# Designing a nanobody against DnaJ

The target is a sequence from the bacterial chaperone protein DnaJ, possibly a single domain of it.

Target sequence: MFKNGTSKTTQIGYVNRNNQKNHGTRGIVGNDHNQVSYKLECMMADCGEVYGSNGTDVFQRKCPTCQGGKPGIGF

Starting nanobody: QLQLVESGGGLVQAGGSLRLSCTASGSTSLMGWFRQGPGKEREFVAVIAWSNGGTYYVDSVKGRFTISRDNAKNTLYLQMNSLKSEDTAVYYCAAIRRVDGVRYKYWGKGTRVTVSS

Predicted complex (target, then binder):
């Protein structure tokens, strides 16, 4: 079950400035110290990439498929 | 199985222009360009969505490159203007195809662009 984080950008349904939607976390450890991974979905038309991101990255995260973002992590 | 064939690469002076083409053998939902410069990792350049023509560009090419598509010919274009030496790379066409809800990614073989000073 995916759950909210504790900040504005880690709430389920948050859409960042690059049109990446946050779907919450299962508490799996991210790849940055003291972070958990969040499930993101690219909302750009025809893309739909689903990937993991550290919570601190969500605000400005770019899609790895259609926006040149870094590779996603596990989620 | 989708095939992507790039063309249009070559040698060009800095400040010059080139137009790359990529013909797809069938329908796609998303198409774009990536490039790999000497000694560098492959990087995103630009993408265009089939359904609404929406585009996105890496910051370093905004205002210089234009991605476009001819839907009737299943052909993707990249118009590259004001070329710089840092644009020297092999340019790869990429596409996403959806079949029964599954996303498949395809890559072309690439076309070389060399920008001389």
């Amino acid at each position: 079950m995916f759950k909210n984080g504790t900040s504005k950008t880690t709430q389920i349904g948050y859409v960042n400035r690059n049109n990446q939607k946050n779907h919450g976390t299962r508490g799996i450890v991210g790849n940055d110290h003291n972070q958990v991974s969040y499930k993101l979905e690219c909302m750009m038309a025809d893309c739909g990439e689903v990937y993991g991101s550290n919570g601190t990255d969500v605000f400005q995260r770019k899609c790895p498929t259609c926006q040149g973002g870094k590779p996603g992590i596990g989620f | 199985q989708l095939q992507l064939v790039e063309s249009g690469g070559g040698l060009v002076q800095a400040g010059g222009s080139l137009r790359l083409s990529c013909t797809a053998s069938g329908s796609t939902s998303l198409m774009g360009w990536f490039r790999q410069g000497p000694g560098k990792e492959r990087e995103f350049v630009a993408v265009i969505a089939w359904s609404n023509g929406g585009t996105y560009y890496v910051d370093s090419v905004k205002g210089r490159f234009t991605i476009s598509r001819d839907n009737a010919k299943n052909t993707l274009y990249l118009q590259m203007n004001s070329l710089k030496s840092e644009d020297t790379a092999v340019y790869y066409c990429a596409a996403i195809r959806r079949v029964d809800g599954v996303r498949y990614k395809y890559w072309g073989k690439g076309t070389r662009v060399t920008v001389s000073s």

The site is mostly loop: target N18, M43 to C47, K62 and T65 to G68, with N19, G48 and E49 on strands. At the start, binder W50 and S51 hydrogen-bond to target D46, while binder F44, V47 and Y56 lie against target C66 to G68.

All structures and binding outcomes here are computed, and none is an experimental measurement. Each variant is compared with the baseline, the best design so far. Numbering is sequential along each chain and follows no antibody scheme, and residues belong to the binder unless marked as the target's.

## 1. Positions 54 and 102

Does the variant with G to M at position 54 and V to I at position 102 hold the target more tightly?

Prediction: Seemingly yes, and both mutations enter the baseline. G54 has no steady contact, whereas M54 rests against target N19 and M44. Y56 gains contact with target M44 and a hydrogen bond to target N18, though V47 eases off target C66. Position 102 has no steady contact before or after, so methionine's long, nonpolar side chain is the likelier contributor, but it is not tested alone.

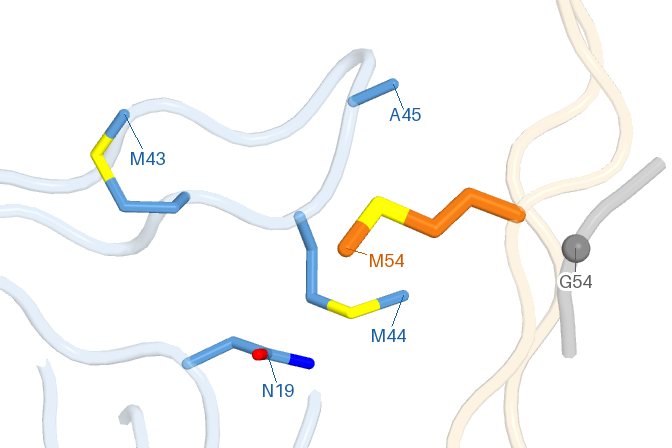
G to M at position 54 beside target N19 and M44, with the old side chain gray, the new one orange and target residues blue. Only one of the repeated predictions is pictured each time, with dashes for its possible hydrogen bonds; only those that persist from model to model count as bonds in the text.

## 2. Positions 29 and 49

Are S to R at position 29 and A to V at position 49 expected to enhance or reduce affinity?

Prediction: Expected to reduce it sharply. In the baseline, S29 grazes target D46 and A49 sits against target A45 and D46. The variant cannot be placed reliably on the target. Branched valine may be too bulky there, though arginine could also be responsible.

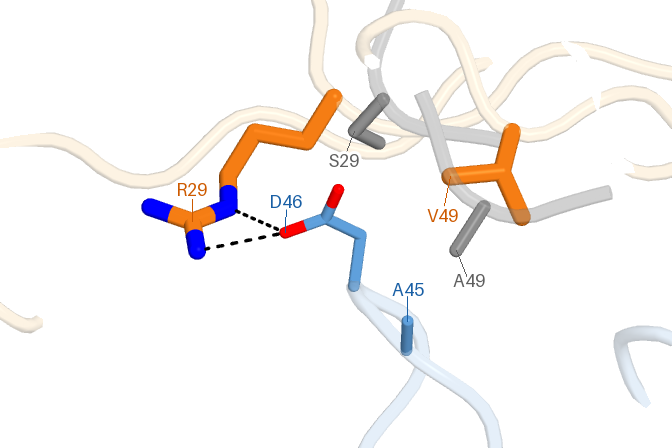
A to V at position 49 and S to R at position 29, near target A45 and D46.

## 3. Positions 51 and 54

Is binding diminished with S to R at position 51 and M to N at position 54?

Prediction: Yes, greatly, and no dependable binding arrangement emerges. S51 hydrogen-bonds to target D46 through both backbone and side chain. Arginine complements that residue's charge but probably cannot copy the small hydroxyl's fit, while asparagine may cover target N19 and M44 less well than methionine.

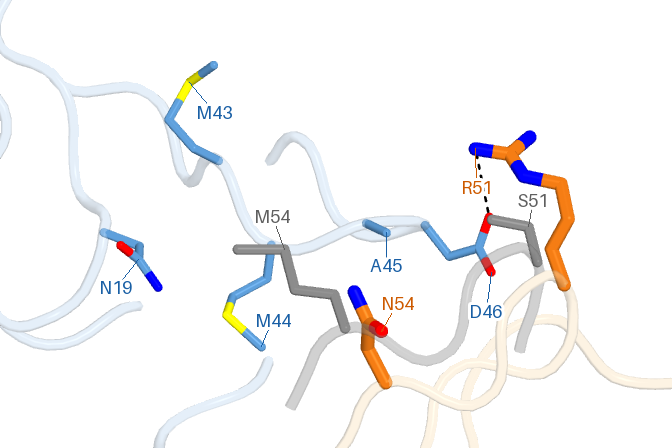
S to R at position 51 and M to N at position 54, near target N19, M44 and D46.

## 4. Positions 29, 49 and 54

Does the grip tighten with S to Y at position 29, A to R at position 49 and M to V at position 54?

Prediction: Seemingly not; it loosens drastically, leaving the binder's placement uncertain. Two small residues beside target D46 become large, and the side chain reaching target N19 and M44 shortens. Crowding and lost packing are both plausible causes.

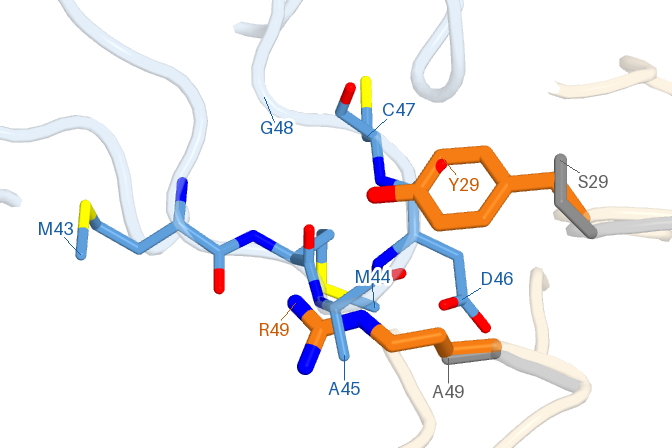
A to R at position 49 and S to Y at position 29, overlaid on the baseline pose near target M43 to G48.

## 5. Positions 30 and 47

Is pairing L to H at position 30 with V to Y at position 47 expected to be affinity-enhancing or affinity-reducing?

Prediction: Expected to be strongly reducing. L30 lies against target D46 and C47, and V47 brushes target M44 and C66. The variant yields no trustworthy complex, so a poor fit of these more polar rings is only an inference.

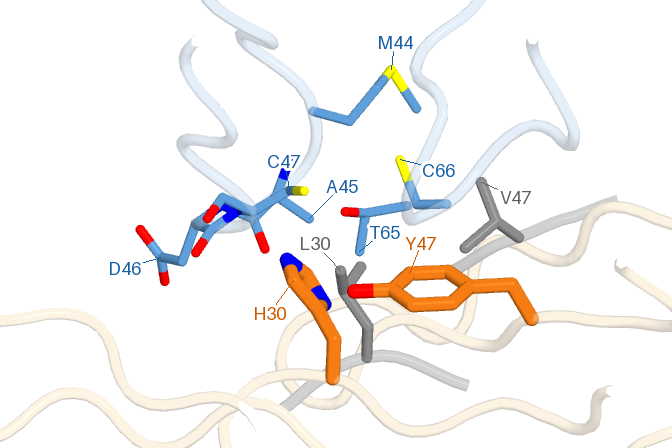
L to H at position 30 and V to Y at position 47, near target M44, D46, C47 and C66.

## 6. Positions 29 and 56

Is binding diminished with S to I at position 29 and Y to F at position 56?

Prediction: Yes, severely, with no reliable docking. Y56 touches target N18, M44 and Q67 and hydrogen-bonds to the first. Phenylalanine keeps the ring but lacks the hydroxyl, which may matter, as may placing nonpolar isoleucine beside the charged target D46.

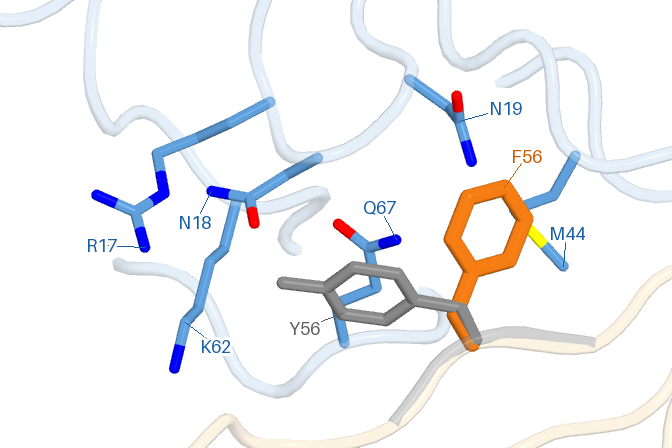
Y to F at position 56, overlaid on the baseline pose near target N18, M44 and Q67.

## 7. Positions 47, 50 and 56

Does the variant with V to Y at position 47, W to Y at position 50 and Y to H at position 56 hold on more tightly?

Prediction: Seemingly not; its grip is far looser and its position unresolved. W50 bonds to target D46 through its backbone, which tyrosine could in principle preserve. Histidine may fall short of target N18, and Y47 may crowd target M44 and C66.

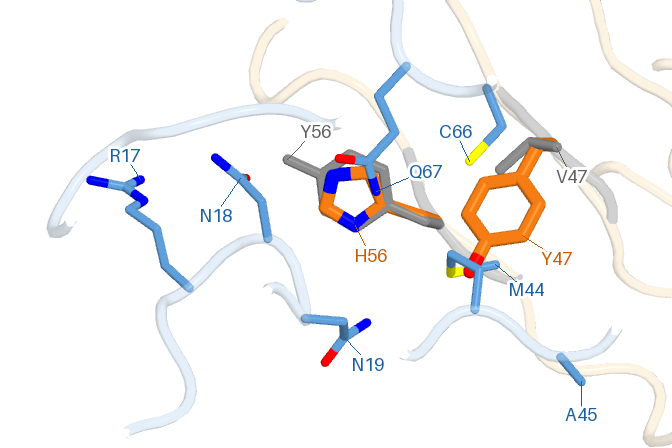
Y to H at position 56 and V to Y at position 47, overlaid on the baseline pose near target N18, M44 and C66.

## 8. Positions 49 and 98

Are A to S at position 49 and R to K at position 98 expected to enhance or reduce affinity?

Prediction: Expected to enhance it, and both join the baseline. S49 keeps alanine's contacts with target A45 and D46. K98 lies against target D46, whereas R98 hydrogen-bonds to the backbone of target C47. A small hydroxyl and a positive amine plausibly suit the acidic loop, but their contributions cannot be separated here.

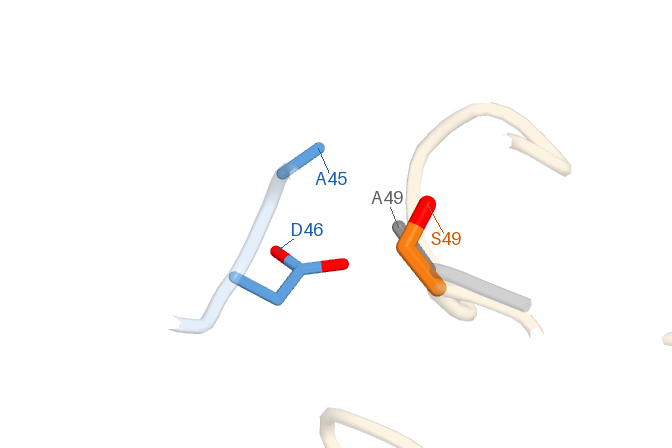
A to S at position 49, beside target A45 and D46.

## 9. Positions 54 and 104

Is binding diminished with M to R at position 54 and Y to T at position 104?

Prediction: Yes, diminished. In the current baseline, Y104 touches target C66 and hydrogen-bonds to its backbone; the shorter threonine makes no lasting contact. R54 keeps target M44 but loses target N19, and the bond from Y56 to target N18 disappears. New contacts from S29 and F44 apparently do not compensate.

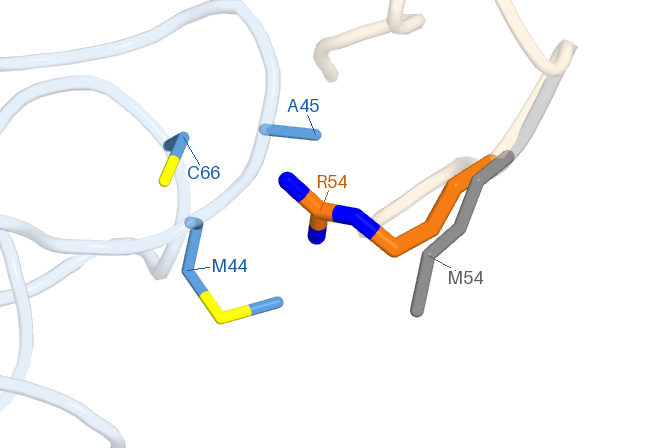
M to R at position 54 near target M44 and A45, with the baseline binder overlaid on the new pose.

## 10. Positions 52 and 98

Does the grip tighten with N to S at position 52 and K to L at position 98?

Prediction: Seemingly not; it loosens greatly, and the modelled complex is unreliable. N52 only skims target A45, while K98 rests on target D46. Leucine removes a positive charge beside that aspartate, a plausible cost, although the serine may contribute.

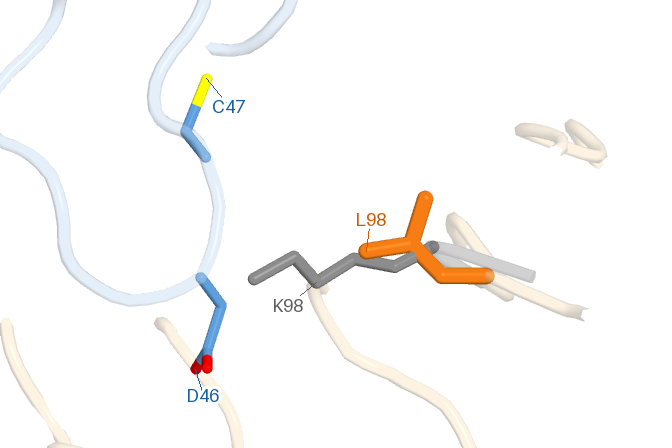
K to L at position 98, overlaid on the baseline pose near target D46 and C47.

## 11. Positions 98 and 104

Is pairing K to R at position 98 with Y to F at position 104 expected to be affinity-enhancing or affinity-reducing?

Prediction: Expected to be neither, so the baseline stands. R98 stays against target D46 and adds hydrogen bonds to the backbone of target D46 and C47. F104 loses tyrosine's bond and only grazes target T65 and C66. The effects may cancel, or both may be small.

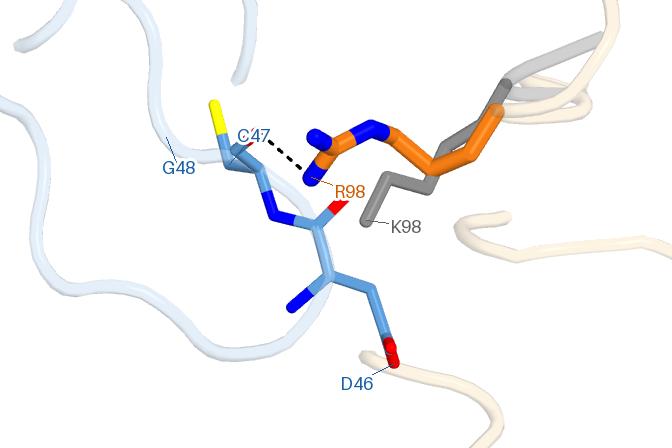
K to R at position 98, beside target D46, C47 and G48.

## 12. Positions 54 and 104

Is binding diminished with M to F at position 54 and Y to W at position 104?

Prediction: No, it is about the same, and the baseline is kept. F54 touches target M44 but not target N19, and Y56 lets go of target N18. W104 bonds to the backbone of target T65 instead of target C66. Added packing, by F44 and V47 on target C66 and I102 on target E49, may offset the losses.

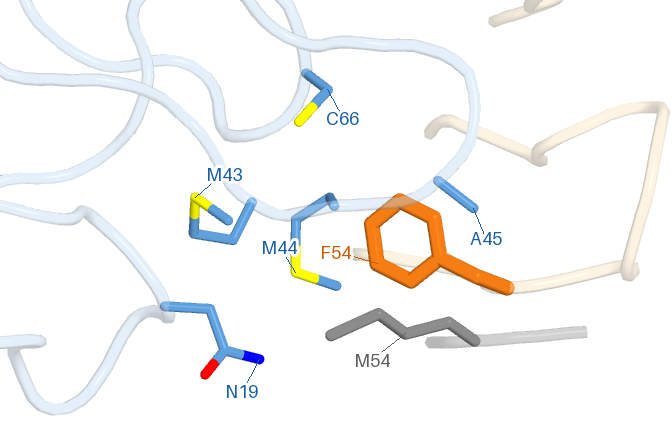
M to F at position 54, near target N19, M43 and M44.

## 13. Positions 54 and 104

Does the variant with M to V at position 54 and Y to D at position 104 hold on more tightly?

Prediction: Seemingly not; its grip is much weaker. V54 hardly reaches target M44, D104 loses tyrosine's hold on target C66, and Y56 parts from target N18. Both replacements seem too short to maintain the packing, despite some contacts gained elsewhere.

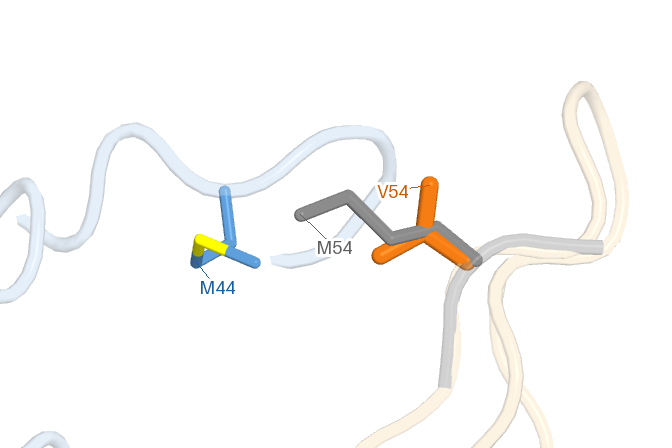
M to V at position 54 near target M44, with the baseline binder overlaid on the new pose.

## 14. Positions 49, 56 and 102

Are S to I at position 49, Y to V at position 56 and I to W at position 102 expected to enhance or reduce affinity?

Prediction: Expected to reduce it heavily, with no convincing placement. Isoleucine adds bulk beside target A45 and D46, and valine cannot supply tyrosine's bond to target N18. Tryptophan enlarges a residue that now lies against target C47 and T65. Any of these could be responsible.

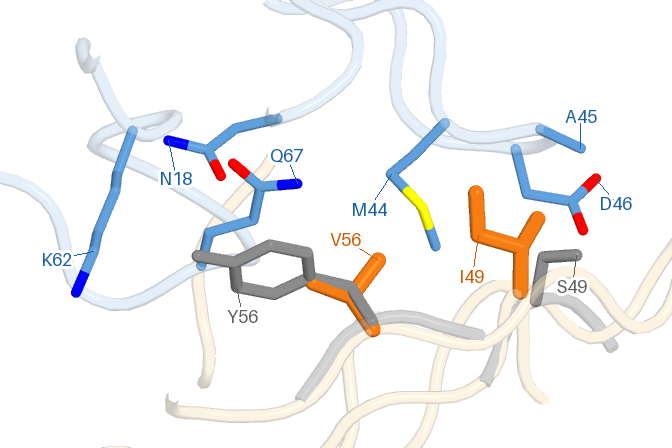
Y to V at position 56 and S to I at position 49, overlaid on the baseline pose near target N18, A45 and D46.

## 15. Positions 29 and 54

Is binding diminished with S to N at position 29 and M to I at position 54?

Prediction: Yes, greatly. N29 makes fuller contact with target D46 than serine does. I54 keeps target M44 but loses target N19, and Y56 no longer bonds to target N18. Similar losses are tolerated in variant 12, so the contacts do not explain the size of this drop.

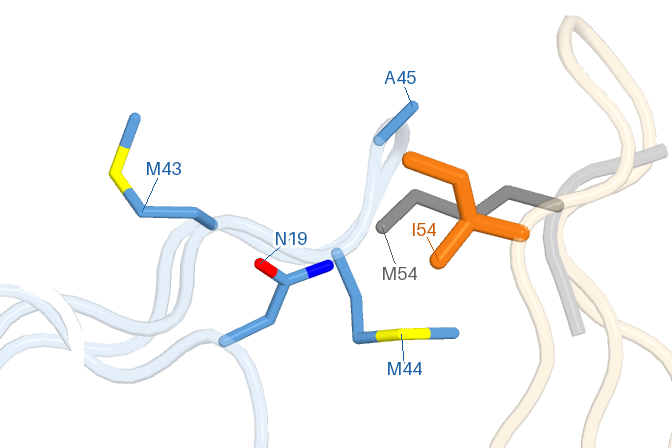
M to I at position 54, near target N19 and M44.

## 16. Positions 49, 51 and 98

Does the grip tighten with S to V at position 49, S to K at position 51 and K to Y at position 98?

Prediction: Seemingly not; it slackens severely, and no clear binding mode remains. All three original residues touch target D46. A new lysine apparently cannot make up for losing two compact serines and the charge at position 98.

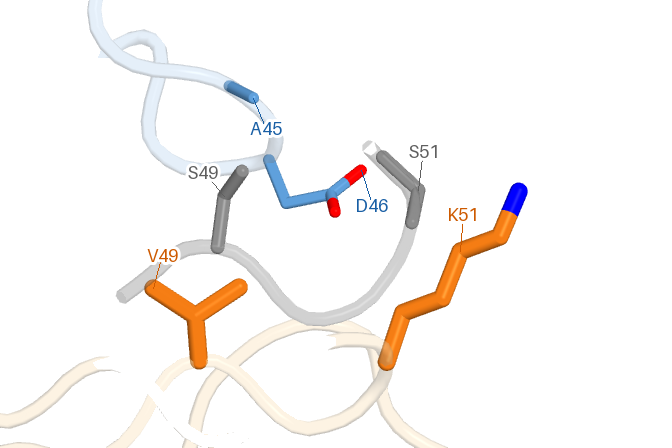
S to V at position 49 and S to K at position 51, beside target A45 and D46.

## 17. Positions 49 and 54

Is pairing S to R at position 49 with M to P at position 54 expected to be affinity-enhancing or affinity-reducing?

Prediction: Expected to be strongly reducing, with the docking left in doubt. Arginine may overfill the space beside target A45 and D46. Proline lacks methionine's reach toward target N19 and M44 and could distort the binder's loop.

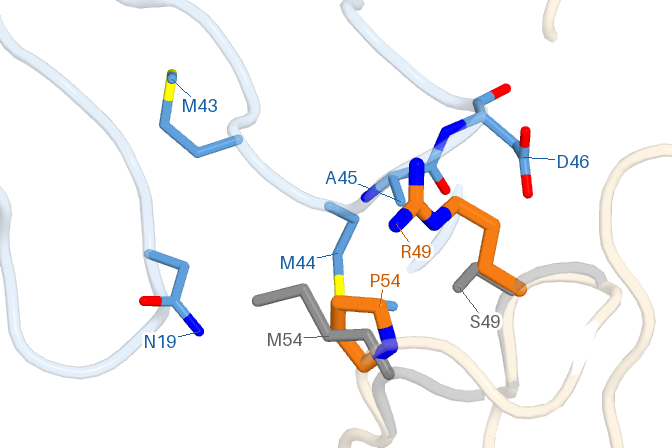
S to R at position 49 and M to P at position 54, overlaid on the baseline pose near target N19, M44 and D46.

## 18. Positions 55, 100 and 104

Is binding diminished with T to F at position 55, D to E at position 100 and Y to F at position 104?

Prediction: No; it is enhanced, and all three mutations are kept. Both before and after, position 55 only brushes target M44 and position 100 has no steady contact. F104 gives up the bond to target C66, while F44 and V47 gain packing on that cysteine. The benefit may be indirect, since the mutated residues' own contacts do not explain it.

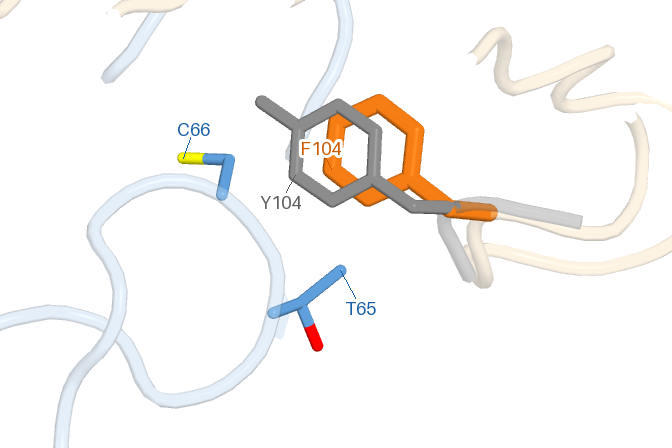
Y to F at position 104, beside target T65 and C66.

## What does this target want from a binder?

Variant 18 is the best overall, carrying S49, M54, F55, K98, E100, I102 and F104. It is predicted to bind far better than the start, with moderate confidence in the modelled interface.

Final nanobody: QLQLVESGGGLVQAGGSLRLSCTASGSTSLMGWFRQGPGKEREFVAVISWSNGMFYYVDSVKGRFTISRDNAKNTLYLQMNSLKSEDTAVYYCAAIRKVEGIRFKYWGKGTRVTVSS

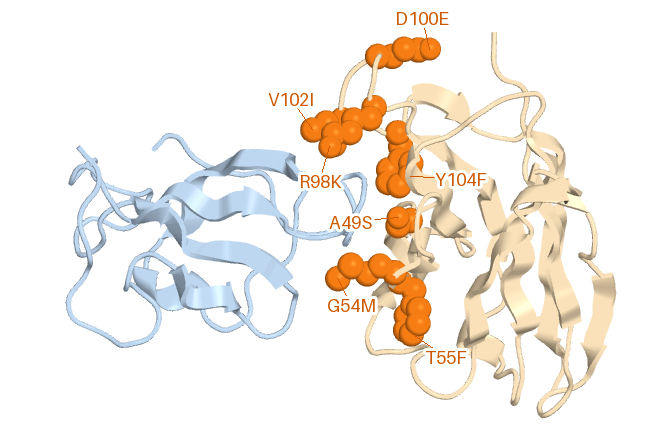
The final complex, with the target pale blue, the binder pale orange and side chains that differ from the start as orange spheres.

The predictions favor small, polar side chains around target D46. In the final design, S49, S51 and the backbone of W50 all hydrogen-bond to it, with L30 packed alongside. They also favor a positive residue, lysine or arginine, at position 98.

Near target N18, N19 and M44, the favored pair is a flexible methionine at position 54 and a tyrosine at position 56, which hydrogen-bonds to target N18 and also reaches target K62 and Q67. Nonpolar F44 and V47 cover target C66, and I102 meets target E49. Position 104 appears to suit an aromatic ring, with or without a hydrogen bond.

The predictions argue against enlarging positions 29, 47, 49 or 51, replacing Y56, removing the charge at position 98, shortening or branching M54 near its backbone, and putting a small polar residue at position 104. Every variant combines mutations, so these preferences are inferred from patterns rather than isolated effects.